The target is a bacterial four helix bundle protein.

Target sequence: MDLVEMVYRLTEELPASERWGLTSQMRKAAVSVPSNIAEGYGRKATGEYRHHLSIGRASLLELETQVILSQRLGYFRQGEVDAVLNQVQDISKMLSSLVSKLR

Starting minibinder sequence: SIKKREKKKLKKLLKLTIKYLKKKGSKKSKQEIKYLKEALKILDGDLDKKKIDKIKKEVEDAGKYSQLIRASFDKAFVIADIMDDQ

In silico complex, binder last:
Amino acid sequence: MDLVEMVYRLTEELPASERWGLTSQMRKAAVSVPSNIAEGYGRKATGEYRHHLSIGRASLLELETQVILSQRLGYFRQGEVDAVLNQVQDISKMLSSLVSKLR
Amino acid sequence: SIKKREKKKLKKLLKLTIKYLKKKGSKKSKQEIKYLKEALKILDGDLDKKKIDKIKKEVEDAGKYSQLIRASFDKAFVIADIMDDQ
């Protein structure tokens, strides 16, 4: 949930021309992360759990790419982006470790 | 199928990234576009493990110079992991 809140705050800095572009895409990716983790947690079969965690991780990586692209376009100050990217990297490491243990 | 949906999402993201980089027009952006187009060609064909491993080797050095290239290809690698579960 902290990630989603951070992304919603960060995307407020995007220009109105990106409302249906990068803003919408980044917010959707951010929400997909906890949604897939929660759905995977409710699964009894380890393969289904691992599958949902992998989708959540893919959404994190999509978000990371979009944040970096937006920074390259000059939409953000470096400090604000770094906080989001650090959180993305931490969650990605945690999910990768969990996915590998669920083999 | 979920593989087709994730592949489609990655292609859309790569095409969008190329579109924005073309607006920048810098030397770094032109090099990044070259790598992203290579990834699109592989996604349009077959996403087998051998092709993904080749991409990993090619991207390792480019990723050292471009966080955008690294981030873009990490998603492709996660998609490959999903495919290996089937």

All structures and binding outcomes described here come from computation, and none has been measured experimentally.

Round 1 applies E32T/D74G to the starting design, and the variant ranks worse. Originally, binder Glu32 in helix 2 forms a salt bridge with target Arg72, and binder Asp74 in helix 4 rests against target Leu61. The variant cannot be placed reliably on the target. Threonine lacks the charge for the bridge and glycine tends to loosen helices, so either could be responsible. The starting design remains the incumbent.

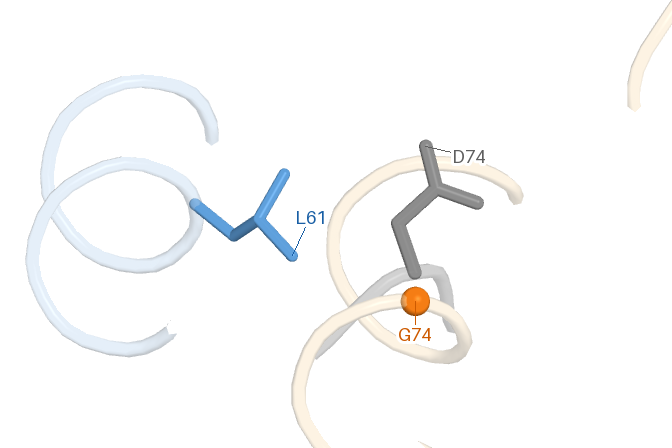
D74G beside target Leu61, with the old side chain in gray, the new in orange and the target in blue. The close-ups each come from a single predicted structure, whose polar contacts are dashed; the text counts only contacts that most of the models share.

Round 2 introduces L16Q/S72P, which ranks far better and becomes the incumbent. In binder helix 1, Leu16 has no persistent contact, whereas Gln16 just reaches target Gln25. In helix 4, Ser72 only grazes target Thr65, while Pro72 packs against it. The proline ring may offer the threonine methyl group more nonpolar surface, and glutamine suits a polar neighbour, but the gain cannot be divided between them.

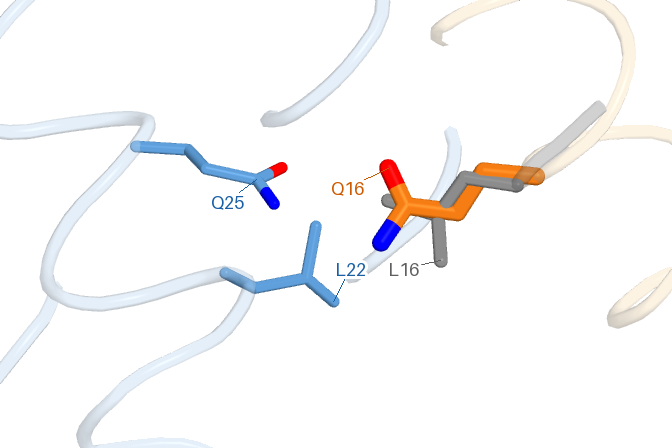
L16Q, shown with target Leu22 and Gln25.

In round 3, L13F/Q16L ranks far worse than the incumbent. Binder Leu13, in helix 1, sits against target Glu62, Thr65 and Gln66, and the variant yields no dependable model of the complex. Phenylalanine may be too bulky for that site, although the reversion at binder position 16 also removes the amide near target Gln25.

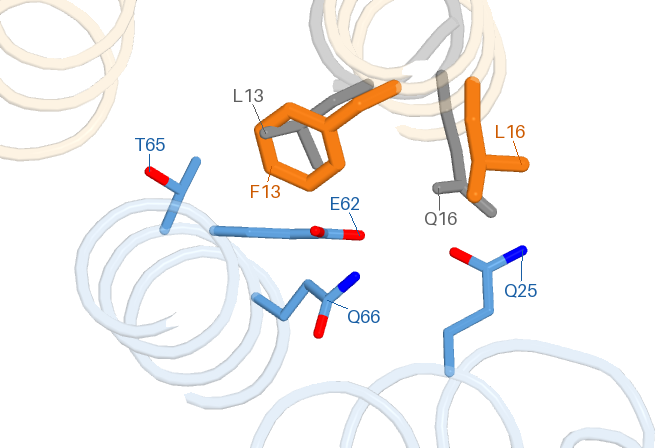
L13F/Q16L with target Gln25, Glu62, Thr65 and Gln66.

Round 4 tests Y20P/K64I, which ranks better and is carried forward. Binder Tyr20, in helix 1, hydrogen-bonds to target Glu18 and lies against target Leu69 and Leu73. Pro20 gives up the hydrogen bond but keeps both leucines. Binder loop position 64 has no lasting contact before or after. Elsewhere, binder Asp81 gains a salt bridge to target Arg50, and binder Lys24 leaves target Leu73. Proline often bends a helix and might adjust how this one sits, though its effect is not isolated.

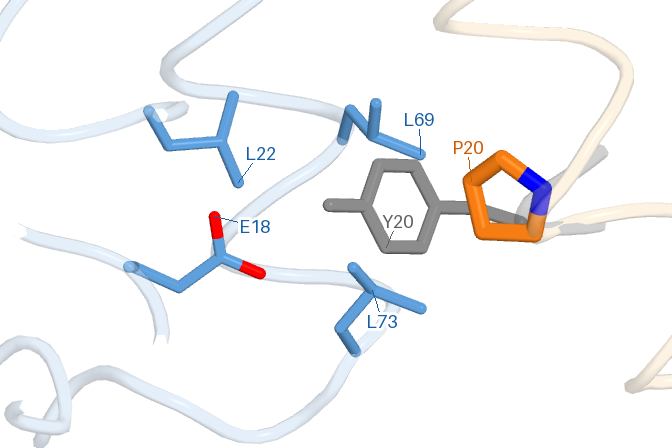
Y20P with target Glu18, Leu22, Leu69 and Leu73.

With P20Y/Q31L, round 5 ranks worse. The restored binder Tyr20 recovers its hydrogen bond to target Glu18 and touches target Leu22, Leu69 and Leu73, while binder Lys24 gains a hydrogen bond to the backbone of target Arg72. Binder position 31, in helix 2, stays off the interface. The added contacts do not explain the decline.

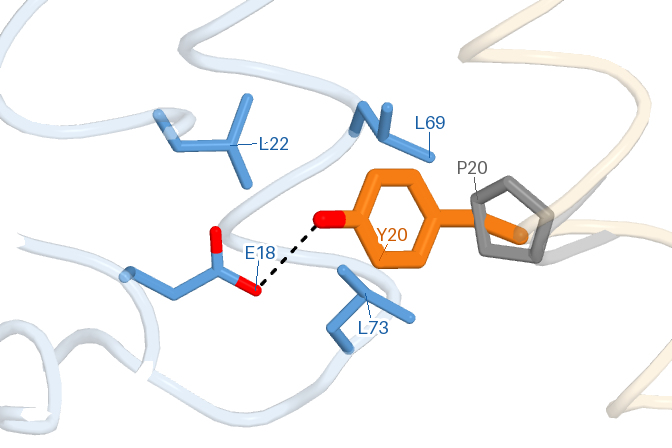
P20Y with target Glu18, Leu22, Leu69 and Leu73.

Round 6 brings A71F/P72D, and the result ranks far worse. These neighbours in binder helix 4 normally meet the target closely, Ala71 at target Glu64 and Pro72 at target Thr65. No reliable arrangement emerges after mutation. A large ring could crowd the helices apart, and aspartate could be repelled by target Glu62 and Glu64.

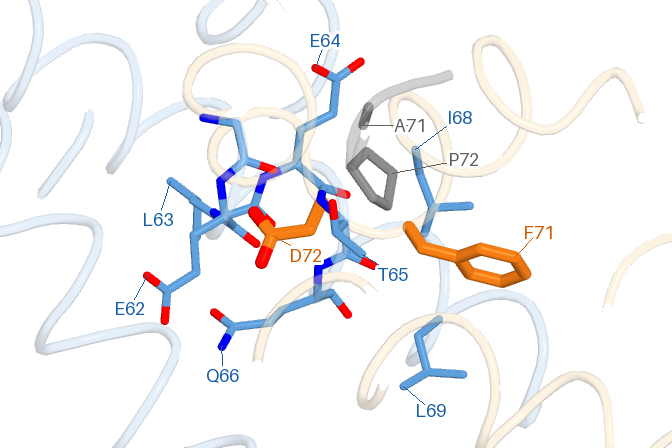
A71F/P72D laid onto the earlier design's pose, with target residues including Leu61, Glu62, Glu64 and Thr65.

The round 7 variant, P20V/S29Y, ranks far worse. Binder Val20 retains target Leu69 and Leu73, and Tyr29 in helix 2 only brushes target Arg72, as serine does. Elsewhere, binder Lys9 gains a salt bridge to target Glu62, and binder Lys24 a hydrogen bond to the target Arg72 backbone, while binder Lys28 moves away from that arginine's charge. However, binder Leu13 loses target Gln66 and binder Ala71 loses target Glu64, suggesting that this packing outweighs the polar gains.

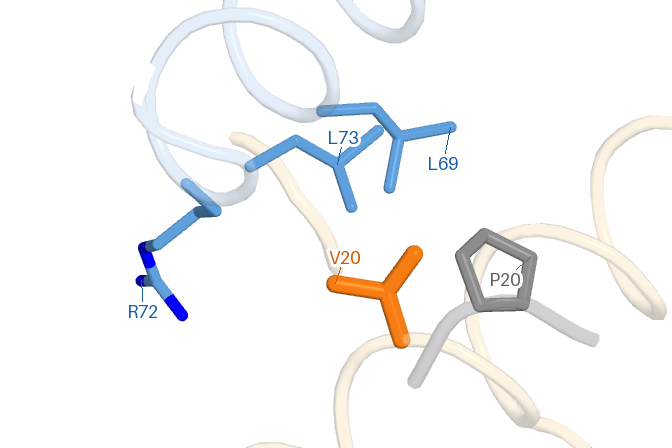
P20V with target Leu69, Arg72 and Leu73.

Round 8 tests K24E/D81N, which ranks far worse. In binder helix 1, Glu24 turns a marginal contact with target Arg72 into a salt bridge. In helix 4, neutral Asn81 loses the bridge to target Arg50, and binder Pro20 also slips off target Leu69. The new charge pair apparently cannot compensate for these losses.

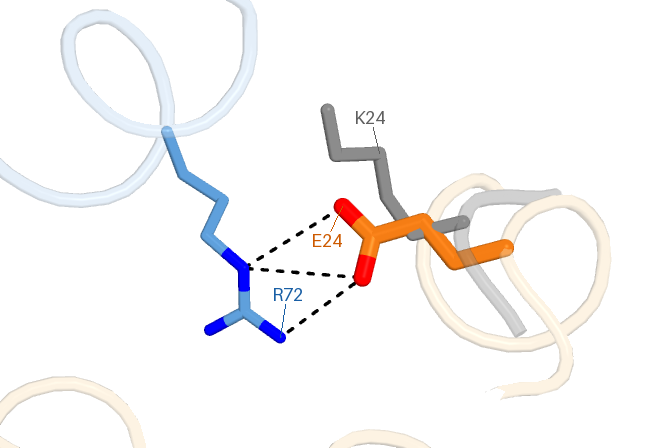
K24E beside target Arg72.

In round 9, K12R/A71V ranks better and becomes the incumbent. Binder position 12, in helix 1, has no persistent contact as either residue. Where binder Ala71 meets only target Glu64, Val71 also reaches target Leu61 and Thr65, and binder Gln16 gains a hydrogen bond to target Gln66. Valine plausibly fills space that alanine leaves open and phenylalanine would overfill, although Arg12 may contribute indirectly.

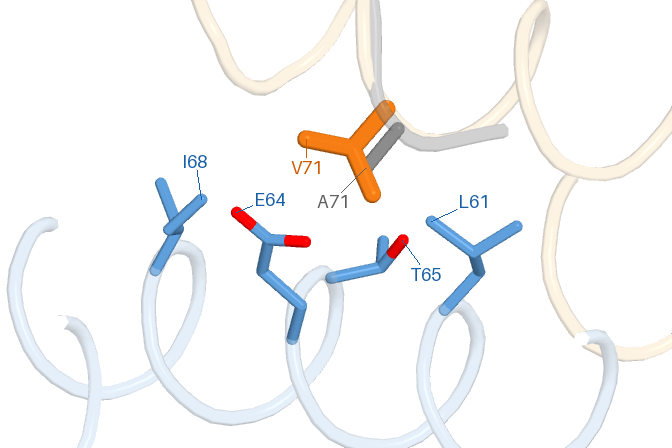
A71V with target Leu61, Glu64, Thr65 and Ile68.

Round 10 applies P20Y/Q67R and ranks far worse. Binder Tyr20 adds target Leu22 and a hydrogen bond with target Glu18 to the contacts proline makes. In binder helix 4, Arg67 leans on target Ile68 as glutamine does, but nearby binder Arg70 loses its salt bridge to target Glu64. A second arginine one turn away may displace it, and removing Pro20 may carry its own cost.

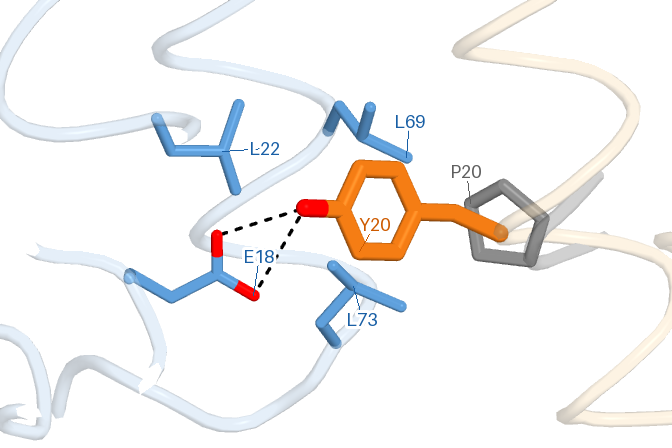
P20Y alongside target Glu18, Leu22, Leu69 and Leu73.

For round 11 the mutations are L13M/D85N, and the design ranks far worse. Binder Met13 keeps target Glu62 and Thr65 but not Gln66, and binder loop residue 85 loses a faint contact with target His51. The binder shifts on the target, and its Gln16 no longer hydrogen-bonds to target Gln66. Together with round 3, this suggests that leucine's compact, branched shape suits the site, though neither round isolates it.

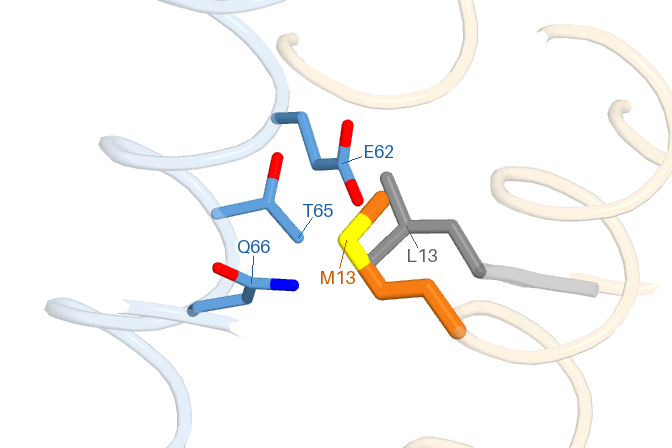
L13M with target Glu62, Thr65 and Gln66.

Round 12 introduces V78M/D85E, which ranks far worse. Binder Val78, in helix 4, contacts target Arg57 and Leu61. Met78 adds target Ala58, while binder Glu85 loses the light touch on target His51. Binder Pro72 and Asp74 come away from target Thr65 and Leu61, respectively, and the hydrogen bond from binder Gln16 to target Gln66 disappears. The longer methionine may prop helix 4 away from the surface.

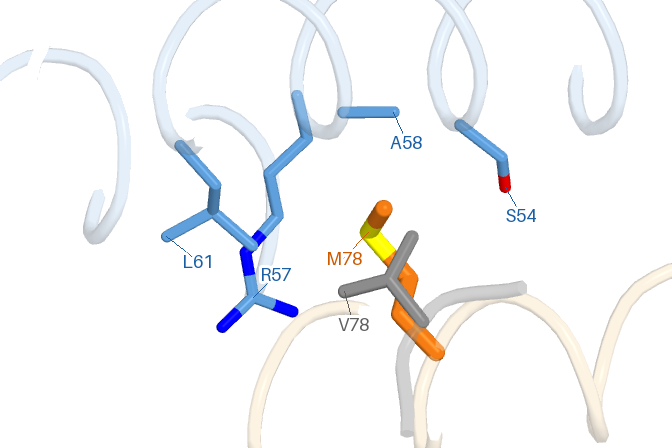
V78M with target Ser54, Arg57, Ala58 and Leu61.

In round 13, K28S/D81Q ranks far worse. Binder Lys28, in helix 2, lies against target Arg72 despite their like charges, and binder Asp81 only skims target Arg50 in this incumbent. The variant has no trustworthy placement. Any relief from repulsion may be outweighed by losing the lysine's packing or the aspartate's charge.

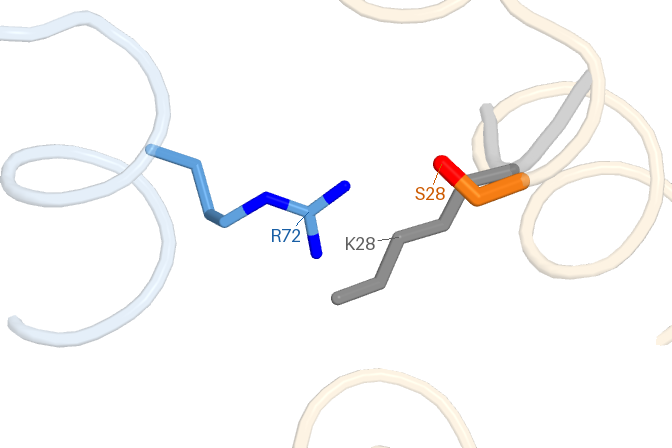
K28S beside target Arg72.

Round 14 tests Q67N/M83E, and the variant ranks worse. Binder Asn67 preserves the contact with target Ile68. Binder loop residue Met83 grazes target Arg50 and His51, whereas Glu83 makes a backbone hydrogen bond with that histidine. These contacts offer no clear reason for the drop.

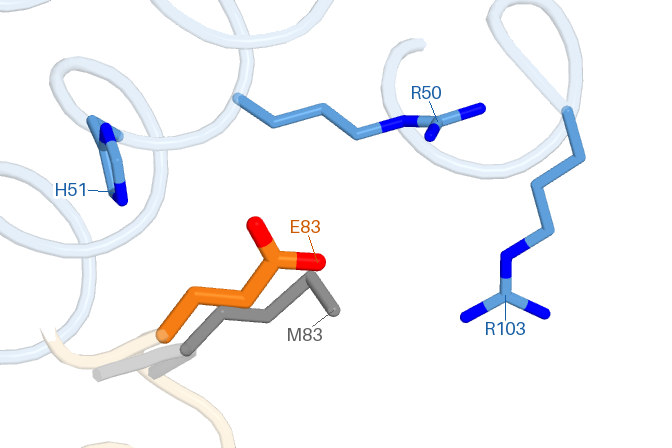
M83E with target Arg50, His51 and Arg103.

The round 15 pair, E6P/L21H, ranks far worse. Both binder helix 1 residues have only glancing contacts beforehand, Glu6 with target Ile55 and Ala58, and Leu21 with target Arg72. The complex can no longer be modelled with confidence. Damage to the fold is plausible, since proline can interrupt the helix here and histidine is more polar than leucine.

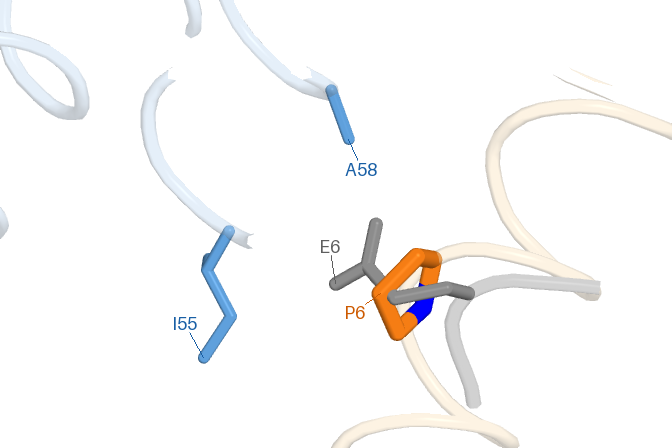
E6P laid onto the earlier design's pose, with target Ile55 and Ala58.

Round 16 applies E32K/L68N, which ranks far worse. In the incumbent, binder Glu32 pairs with target Arg72, and binder Leu68 in helix 4 covers target Ile68 and Leu69. The variant finds no convincing position on the target. Charge reversal would turn attraction into repulsion, and asparagine would set a polar amide against a hydrophobic patch, so both may contribute.

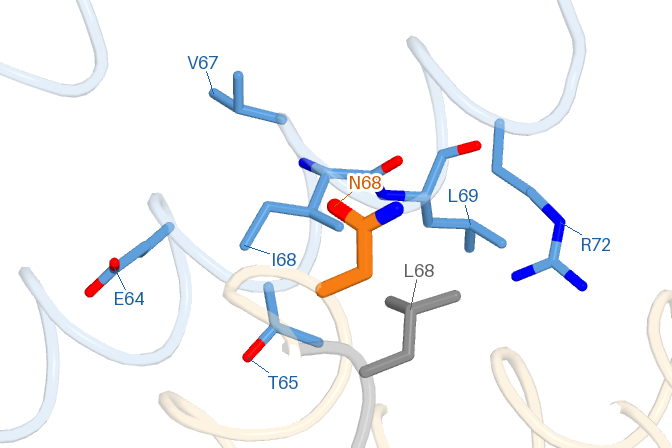
L68N laid onto the earlier design's pose, with target residues including Thr65, Ile68, Leu69 and Arg72.

The best design overall is the round 9 incumbent, which carries K12R/L16Q/Y20P/K64I/A71V/S72P. It ranks far better than the start, and its interface is predicted with confidence.

Final sequence: SIKKREKKKLKRLLKQTIKPLKKKGSKKSKQEIKYLKEALKILDGDLDKKKIDKIKKEVEDAGIYSQLIRVPFDKAFVIADIMDDQ

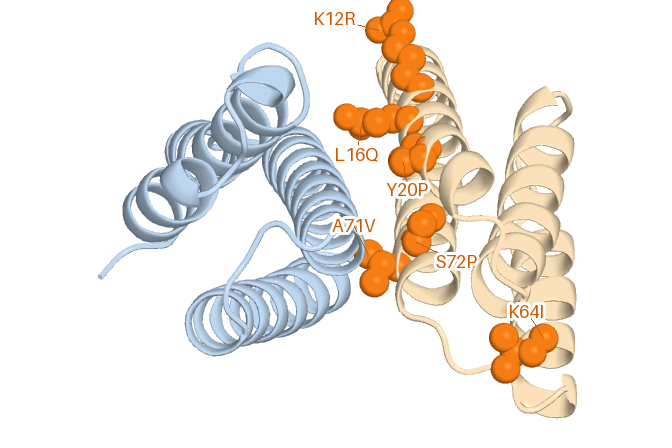
The whole final complex, with the target pale blue, the binder pale orange and side chains that differ from the start as orange spheres.

The predictions favor compact, largely nonpolar side chains along the target helix from Arg57 to Leu73. In binder helix 4, Val78 and Val71 share target Leu61, Pro72 meets target Thr65, and Leu68 covers target Ile68 and Leu69. In helix 1, Leu13 lies across target Glu62, Thr65 and Gln66, and Pro20 contacts target Leu69 and Leu73. Around this core, they favor complementary polar groups: an amide at binder position 16 for target Gln25 and Gln66, an acid at 32 for target Arg72, and an arginine at 70 for target Glu64.

Because the mutations come in pairs, each single-position preference is an inference. With that caution, the predictions disfavor larger or longer side chains at binder positions 13 and 78, an aromatic ring at 71, an acid at 72, a polar residue at 68, and replacement of Pro20, Glu32 or Asp81. They also favor preserving the central packing over adding a hydrogen bond or salt bridge at its edge.